Interviewer: The target is the Peptidase S26 domain-containing protein from Parasutterella.

Target sequence: MSRMKAHPRVFWHRLKDHVRRFGWIWLAVFLILSLVNHRWHLALNRSHSLPFKLFAIERGQKEVKVGDYVAFEPKPSAVGGYRLTFIKEVGCGPGQTLTRENRTFYCDGKELTTAKERALNGNPLVATQPQVLGEDQYFVRGTHKDSYDSRYEAFGLIDRCRFSGKAHPLF

Starting minibinder: MSDFERAIELADQAYEAESSEEIRRVLREMRKNGGVHSEEFFMNLNESERKELHARFNRVFEKRGEGPFSLFFNSFFFES

Predicted structure:
């Protein structure tokens, strides 16, 4: 057996020095990333309902305003019991008045969107009824004409309790 | 076969599944692009179809969501 292992001791000391010098930096980076991941996550938009492809979800942030984007789980009845996360824009919020002329919706007089009369398979679509939104109720919408959102009665208004968090469009 | 009938068939397959491989196959079929989980699919359903689909998936969740593999089943079942 060779006794020519003097080089491993030099390597060991340099490795230990690197870990000592930069180990705290790596630990700090890991801790920061863990804290960020606890409050935030990234979500790809796989649908066409909004023009953005990537969102940063602020977990647990349920206080949103008109024009904000929100991640939420729709009512189970709207999606046949599937547990899906949708991302839509808030069009109308608590205490505001949702009105409708024909099939075009307005929030406090501001035009929002128009409900299609029929789905792509020809089935009729029932528009949501005009109402004053309750304390925790939101009208959510996508910008696409084929968006499945609060303009249809089957989807309905979304309660704040269904929010996963505020969605921040990135691009 | 309509997309509704396919969704019901997949729910029944998930209910009757005897192996983890069969459950994973059914979940992959549900998630296929243009499959039975798109916004278009849900918009095409009438009220009767939504109620039936909901009832079928509820019994799947009751059987699979509380079983020995519930963490894996729930994590695979509904992601968008």
């Amino acid at each position: 057996m060779s006794r020519m292992k003097a080089h491993p001791r030099v390597f060991w000391h340099r490795l230990k020095d690197h870990v000592r010098r930069f180990g705290w930096i790596w630990l700090a980076v890991f801790l920061i990333l863990s804290l960020v991941n606890h409050r935030w996550h990234l979500a790809l938009n796989r649908s066409h309902s909004l023009p953005f492809k990537l969102f940063a979800i602020e977990r647990g942030q349920k206080e949103v305003k008109v024009g904000d984007y929100v991640a939420f789980e729709p009512k189970p009845s709207a999606v046949g019991g599937y547990r899906l996360t949708f991302i839509k824009e808030v069009g109308c919020g608590p205490g505001q008045t949702l009105t409708r002329e024909n099939r075009t919706f307005y929030c406090d007089g501001k035009e929002l969107t128009t409900a299609k009369e029929r789905a792509l398979n020809g089935n009729p679509l029932v528009a949501t009824q005009p109402q004053v939104l309750g304390e925790d109720q939101y009208f959510v919408r996508g910008t696409h004409k084929d968006s499945y959102d609060s303009r249809y009665e089957a989807f309905g208004l979304i309660d704040r309790c269904r929010f996963s968090g505020k969605a921040h469009p990135l691009f | 076969m309509s997309d509704f009938e396919r969704a019901i068939e997949l729910a029944d397959q998930a209910y009757e599944a005897e192996s983890s491989e069969e459950i994973r196959r059914v979940l992959r079929e549900m998630r296929k692009n243009g499959g039975v989980h798109s916004e278009e699919f849900f918009m095409n359903l009438n009220e009767s179809e939504r109620k039936e689909l909901h009832a079928r998936f509820n019994r799947v969740f009751e059987k699979r969501g509380e079983g020995p593999f519930s963490l894996f089943f729930n994590s695979f079942f509904f992601e968008s």

Designer: Every structure and outcome here is a computed prediction, with no laboratory measurement behind it.

Interviewer: What happens with asparagine in place of the binder's Glu39, and tyrosine in place of both Asn44 and Phe78?

Designer: That scores far below the start, with no reliable placement on the target. Originally, Glu39 forms a salt bridge with target Lys88, Asn44 hydrogen-bonds to the backbone of target Leu120 and Asn121, and Phe78 touches target Leu84. Losing the charge or the compact amide could each be costly.

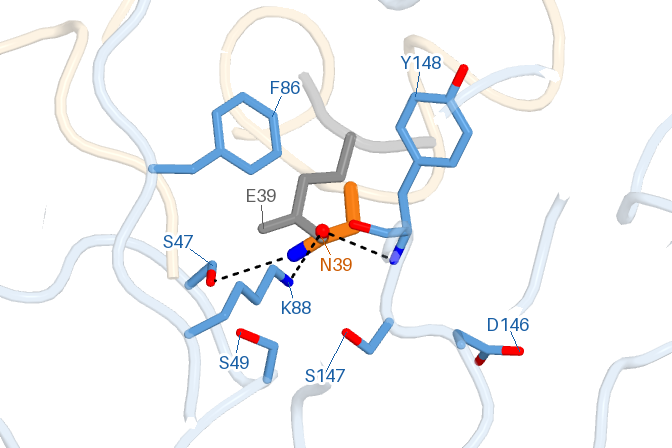
Asparagine in place of Glu39 near target Lys88 and Tyr148, with the old side chain gray, the new one orange and target residues blue. In every panel, a dashed line is a polar contact in that particular model; the discussion ignores those that don't recur across predictions.

Interviewer: And serine in place of Glu9, aspartate in place of Asn33 and leucine in place of Ser80?

Designer: This variant scores above the start and becomes the current lead. Ser80 had no stable contact, whereas Leu80 lies against target Leu84 and Phe86 and pairs its backbone with target Thr85. Binder Phe41 also reaches target Tyr82. Positions 9 and 33 make no lasting contact, so the hydrophobic leucine is the likeliest contributor, though it isn't tested alone.

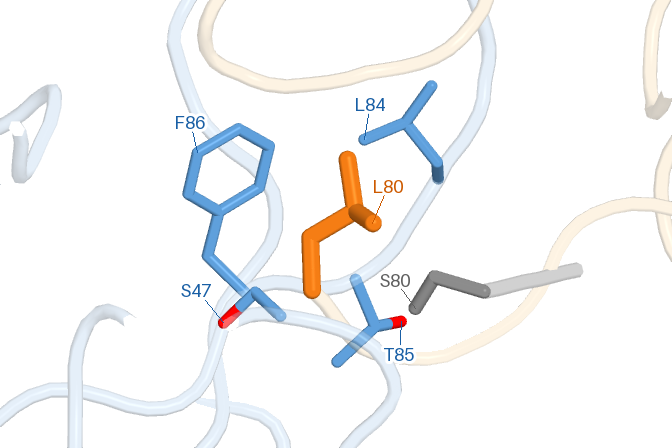
Leucine in place of Ser80 by target Leu84, Thr85 and Phe86, with the old binder overlaid on the new pose.

Interviewer: What about aspartate in place of Glu39 and methionine in place of Glu40?

Designer: The pair scores below the current lead. Asp39 keeps the salt bridge to target Lys88 but loses glutamate's hydrogen bonds to target Ser47 and Ser49, perhaps because it is shorter. Met40 still touches target Leu120 and adds Asp146. Elsewhere, binder Val36 and Phe41 let go of target Tyr82.

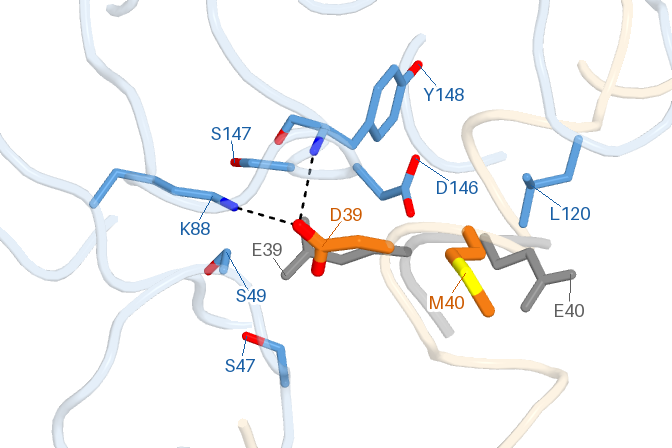
Aspartate in place of Glu39 and methionine in place of Glu40, near target Ser47, Lys88 and Leu120.

Interviewer: Suppose we put tyrosine in place of Glu39, aspartate in place of Glu49 and glycine in place of Arg50.

Designer: It scores far below the current lead, and the binding pose is uncertain. Tyrosine is bulky and lacks the charge that suits target Lys88. Glycine gives up Arg50's contact with target Ala78 and may loosen the helix. Glu49 only grazed target Asn123.

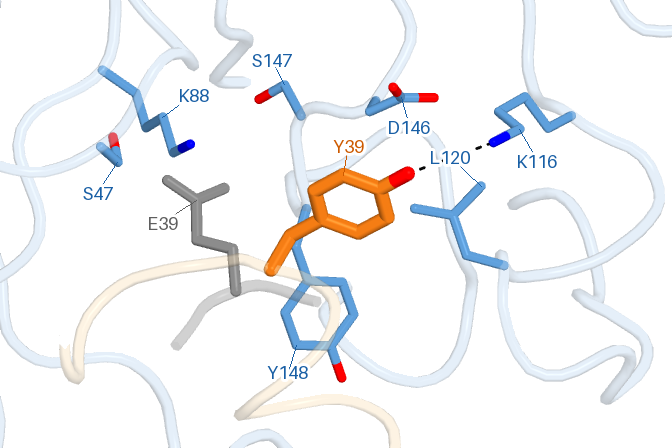
Tyrosine in place of Glu39, near target Ser47, Lys88 and Tyr148.

Interviewer: How about alanine in place of Phe78 and proline in place of Glu79?

Designer: Together they score above the current lead and are carried forward. Ala78 touches target Arg46, as the larger ring did. Pro79 keeps glutamate's contacts with target Ala43, Thr85 and Ile87 and adds a backbone hydrogen bond with Arg46, although binder Leu80 leaves target Leu84. Proline may stiffen the tail in a shape that suits this largely nonpolar patch.

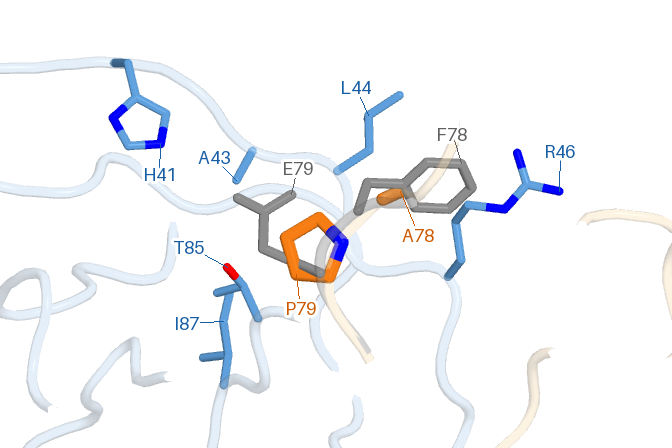
Alanine in place of Phe78 and proline in place of Glu79, by target Ala43, Arg46, Thr85 and Ile87.

Interviewer: Take glutamate in place of Met43, methionine in place of His54 and serine in place of Leu80.

Designer: The result scores far below the current lead, without a trustworthy pose. Met43 rested on target Tyr148 and Tyr152, where a charge is probably unwelcome. His54 fitted against target Pro76, Ser77, Gly80 and Gly81, and Leu80 covered target Phe86. Any of these changes could be responsible.

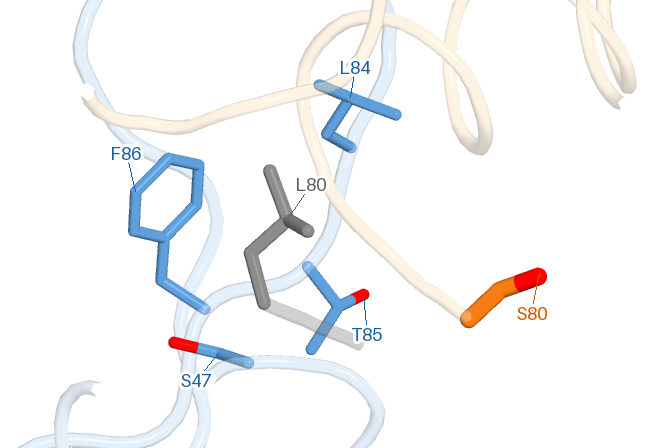
Serine in place of Leu80 near target Thr85 and Phe86, with the variant overlaid on the earlier pose.

Interviewer: And histidine in place of Asn74, tyrosine in place of Ala78 and serine in place of Leu80?

Designer: That scores below the current lead. His74 settles against target Arg83, which asparagine only brushed, and Tyr78 keeps the contact with target Arg46. But Ser80 loses leucine's hold on target Phe86 and its backbone bonds to Thr85 and Ile87, suggesting that a hydrophobic side chain helps seat the tail.

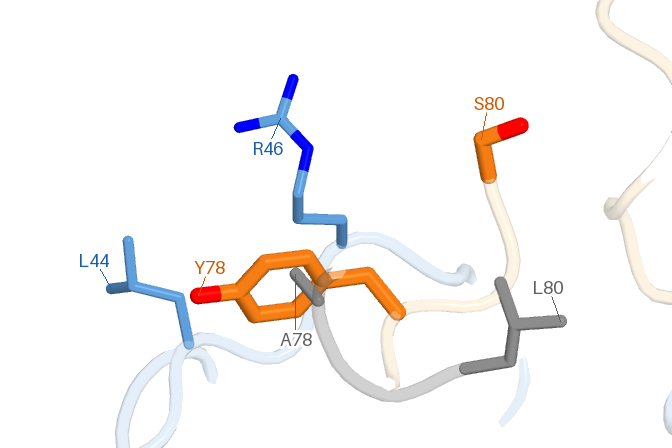
Tyrosine in place of Ala78 and serine in place of Leu80 near target Leu44 and Arg46, with the old binder overlaid on the new pose.

Interviewer: What comes of alanine in place of Phe42, methionine in place of Asn44 and tyrosine in place of Pro79?

Designer: This one scores far below the current lead. Ala42 still touches target Val79 and Tyr148 but no longer Tyr82 or Leu84, and binder Met30, Leu53 and Phe73 lose Tyr82 too. Met44 cannot make asparagine's side-chain hydrogen bonds. Tyr79 adds contact with target His41 and a backbone bond to Thr85, which apparently doesn't compensate.

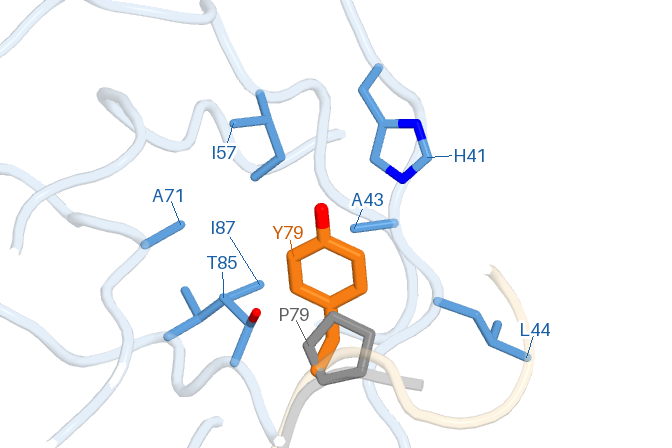
Tyrosine in place of Pro79, by target His41, Ala43, Thr85 and Ile87.

Interviewer: How does the binder fare with leucine in place of Asn44 and phenylalanine in place of Leu53?

Designer: It scores far below the current lead, and no dependable pose emerges. Leucine resembles asparagine in size but has no amide to bond with the backbone of target Leu120 and Asn121. Leu53 sat against target Gly80 and Tyr82, where a ring may not fit.

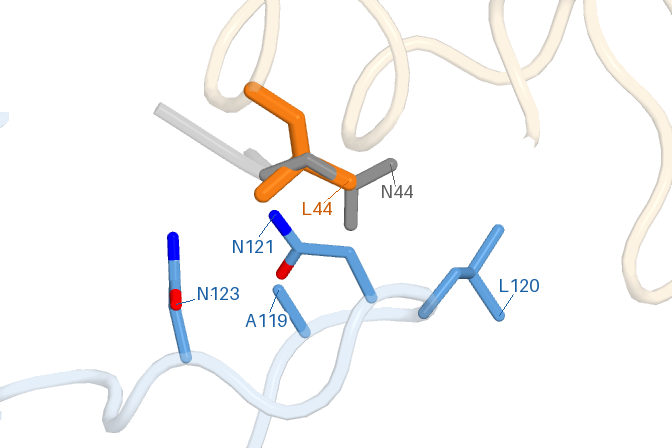
Leucine in place of Asn44, near target Leu120, Asn121 and Asn123.

Interviewer: What about isoleucine in place of His37 and glutamine in place of Pro79?

Designer: They score below the current lead. Ile37 keeps histidine's contact with target Leu84 and adds Tyr82. Gln79 retains target Ala43 but loses Thr85, Ile87 and the backbone bond to Arg46. Binder Ala78 shifts from Arg46 to bond with Thr85, so the tail seems to sit differently without proline.

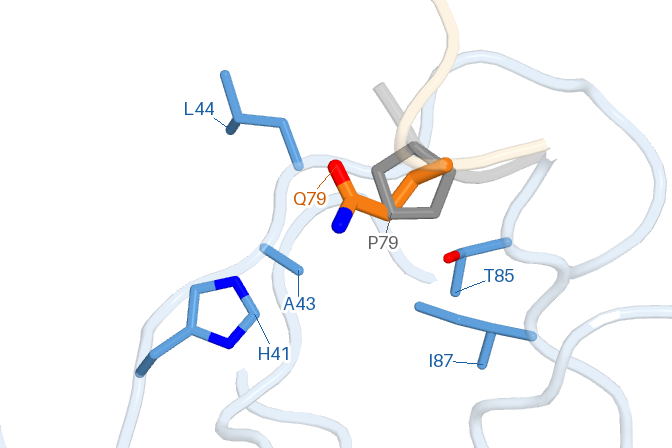
Glutamine in place of Pro79, near target Ala43, Thr85 and Ile87.

Interviewer: Consider glutamate in place of Asp33, isoleucine in place of Phe42 and tyrosine in place of Leu53.

Designer: The combination scores far below the current lead. Position 33 remains out of steady contact. Ile42, like alanine there, misses target Tyr82 and Leu84, so being hydrophobic seems insufficient without the ring's reach. Tyr53 keeps target Gly80 but loses Tyr82, as do binder Met30, Val36 and Phe73. The cluster around that tyrosine appears to loosen.

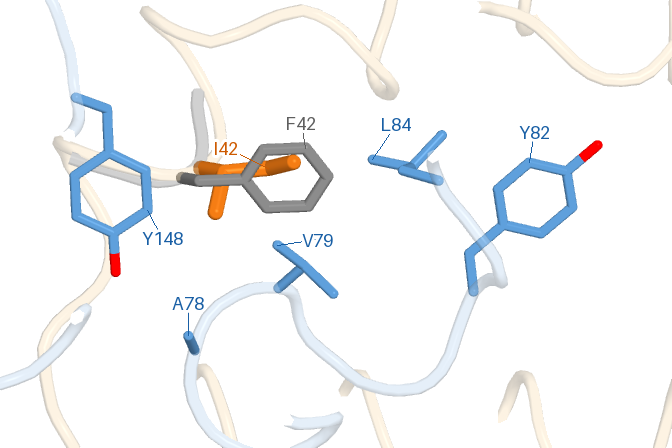
Isoleucine in place of Phe42, among target Val79, Tyr82, Leu84 and Tyr148.

Interviewer: And lysine in place of Glu39, with tyrosine in place of Phe57?

Designer: That variant scores far below the current lead and cannot be placed with confidence. Lysine would put a positive charge beside target Lys88, probably turning attraction into repulsion. Tyr57 adds a hydroxyl to a ring that lay against target Gly81 and Tyr82, and its share of the drop is unknown.

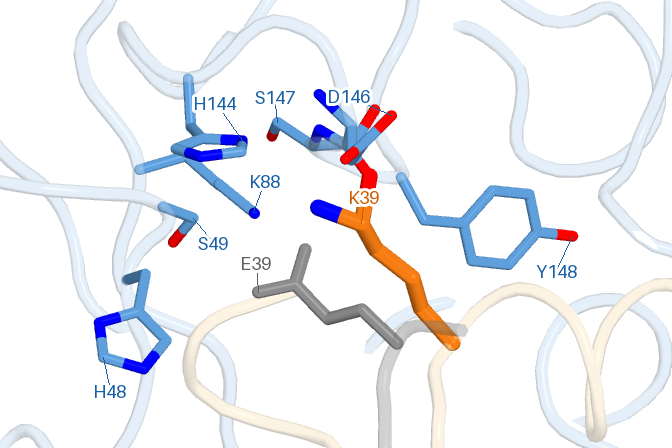
Lysine in place of Glu39, near target Lys88, Asp146 and Tyr148.

Interviewer: What follows from serine in place of Gly35, tyrosine in place of Phe61 and histidine in place of Arg64?

Designer: It scores above the current lead and takes over. Phe61 leaned on target Arg83, whereas Tyr61 hydrogen-bonds to the backbone of target Gly81, a plausible benefit of its hydroxyl. Positions 35 and 64 have no stable contact before or after, but could act indirectly. Binder His37 gains a bond to target Arg46, and Glu39 trades target Ser49 and Phe86 for Ser147.

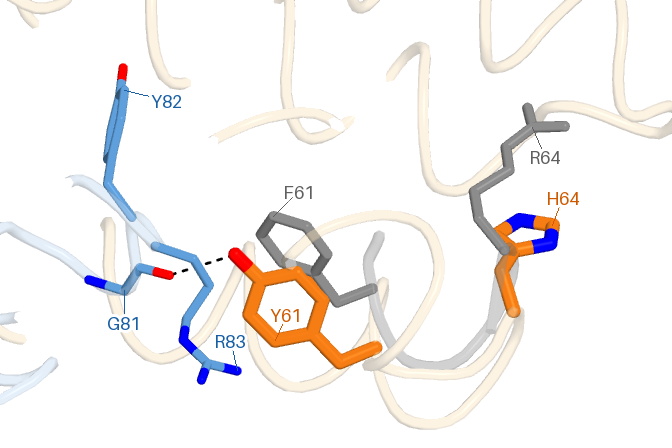
Tyrosine in place of Phe61 and histidine in place of Arg64, near target Gly81, Tyr82 and Arg83.

Interviewer: How about lysine in place of both Leu71 and Asn74?

Designer: The two lysines score below the current lead. Neither residue at 71 holds on to the target. In the lead, Asn74 hydrogen-bonds to target Glu73 and Thr85, while Lys74 only skims Glu73 and Arg83. A short amide may suit that spot better. Binder Leu80 also loses its bond to target Ser47.

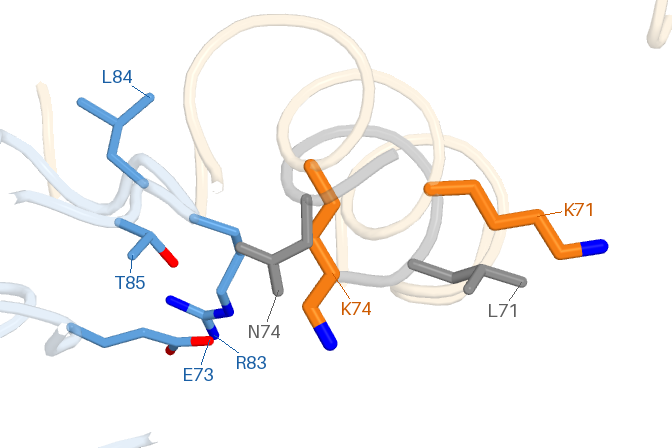
Lysine in place of Leu71 and Asn74, near target Glu73, Arg83 and Thr85.

Interviewer: And glutamate in place of Lys32, glycine in place of His54 and lysine in place of Asn74?

Designer: This scores below the current lead. Lys74 now forms a salt bridge with target Glu73, but again lacks the bond to Thr85. Gly54 keeps the backbone bond to target Gly80 while giving up histidine's packing along Pro76, Ser77, Gly80 and Gly81. Position 32 makes no lasting contact. The salt bridge seems not to offset those losses.

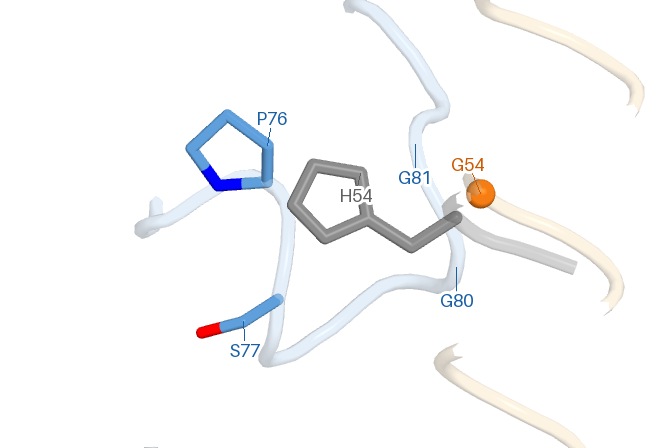
Glycine in place of His54, by target Pro76, Ser77, Gly80 and Gly81.

Interviewer: Suppose we use threonine in place of Asn44, tryptophan in place of Ala78 and threonine in place of Leu80.

Designer: The variant scores below the current lead. Thr44 keeps its backbone bonds to target Asn121 and Asn123 but not those asparagine's side chain made. Trp78 spreads onto target Ala43 and Ile87, yet loses the backbone bond to Arg46. Thr80 moves to target Ser49, leaving Thr85 and Phe86. The extra bulk at 78 apparently doesn't make up for this.

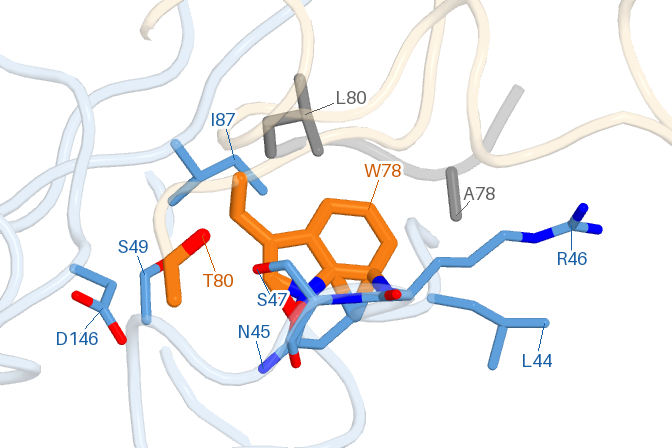
Tryptophan in place of Ala78 and threonine in place of Leu80 near target Arg46, Ser49 and Ile87, with the old binder overlaid on the new pose.

Interviewer: What about tyrosine in place of Met30, leucine in place of Tyr61 and aspartate in place of Ser70?

Designer: That set scores below the current lead. Tyr30 touches target Tyr82 as methionine did, and Asp70 turns a simple contact with target Arg83 into a salt bridge. However, Leu61 loses the bond to target Gly81, and binder Val36 and His54 lose theirs to Tyr82 and Gly80. A looser grip on that loop may explain the drop.

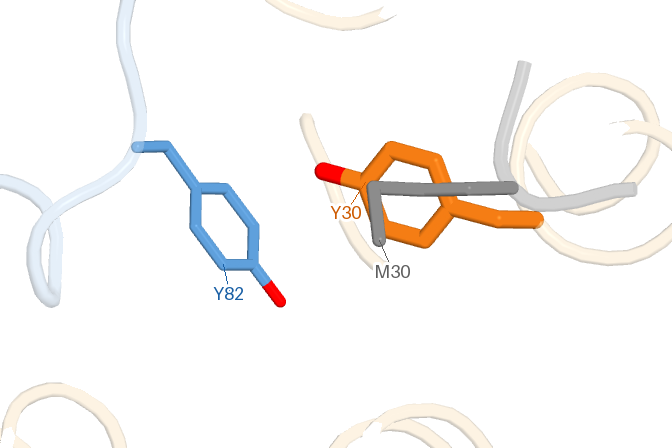
Tyrosine in place of Met30, beside target Tyr82.

Interviewer: Which design is best overall?

Designer: The one carrying Ser9, Asp33, Ser35, Tyr61, His64, Ala78, Pro79 and Leu80. It scores far above the start, with a confidently predicted interface.

Its sequence: MSDFERAISLADQAYEAESSEEIRRVLREMRKDGSVHSEEFFMNLNESERKELHARFNRVYEKHGEGPFSLFFNSFFAPL

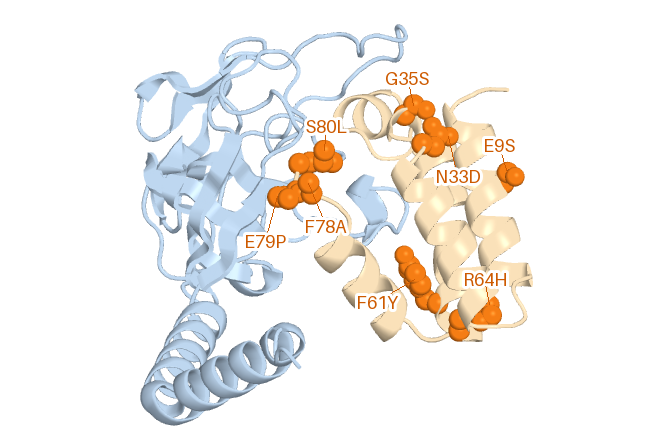
The final complex, with the target pale blue, the binder pale orange and side chains that differ from the start as orange spheres.

Interviewer: What does this target want from a binder?

Designer: Changes came in groups, so individual roles are inferred. The predictions favor glutamate at binder position 39, long enough to reach target Ser47 while pairing with Lys88, and asparagine at 44 for the backbone of target Leu120 and Asn121. They favor a hydrophobic cluster of binder Phe42, Leu53 and Phe57 around target Tyr82, with Met43 on target Tyr148 and Tyr152.

Binder His54 and Tyr61 suit the target loop around Gly80 and Gly81, and Asn74 suits target Glu73 and Thr85. The preferred tail is a small Ala78, a rigid Pro79 and a hydrophobic Leu80, bonding through its backbone to target Arg46 and Thr85 and covering Phe86.

The predictions argue against shortening, neutralizing or reversing the charged side chain at 39, replacing the amide at 44, shrinking 42, putting rings at 53, using lysine at 74 or making 80 small and polar.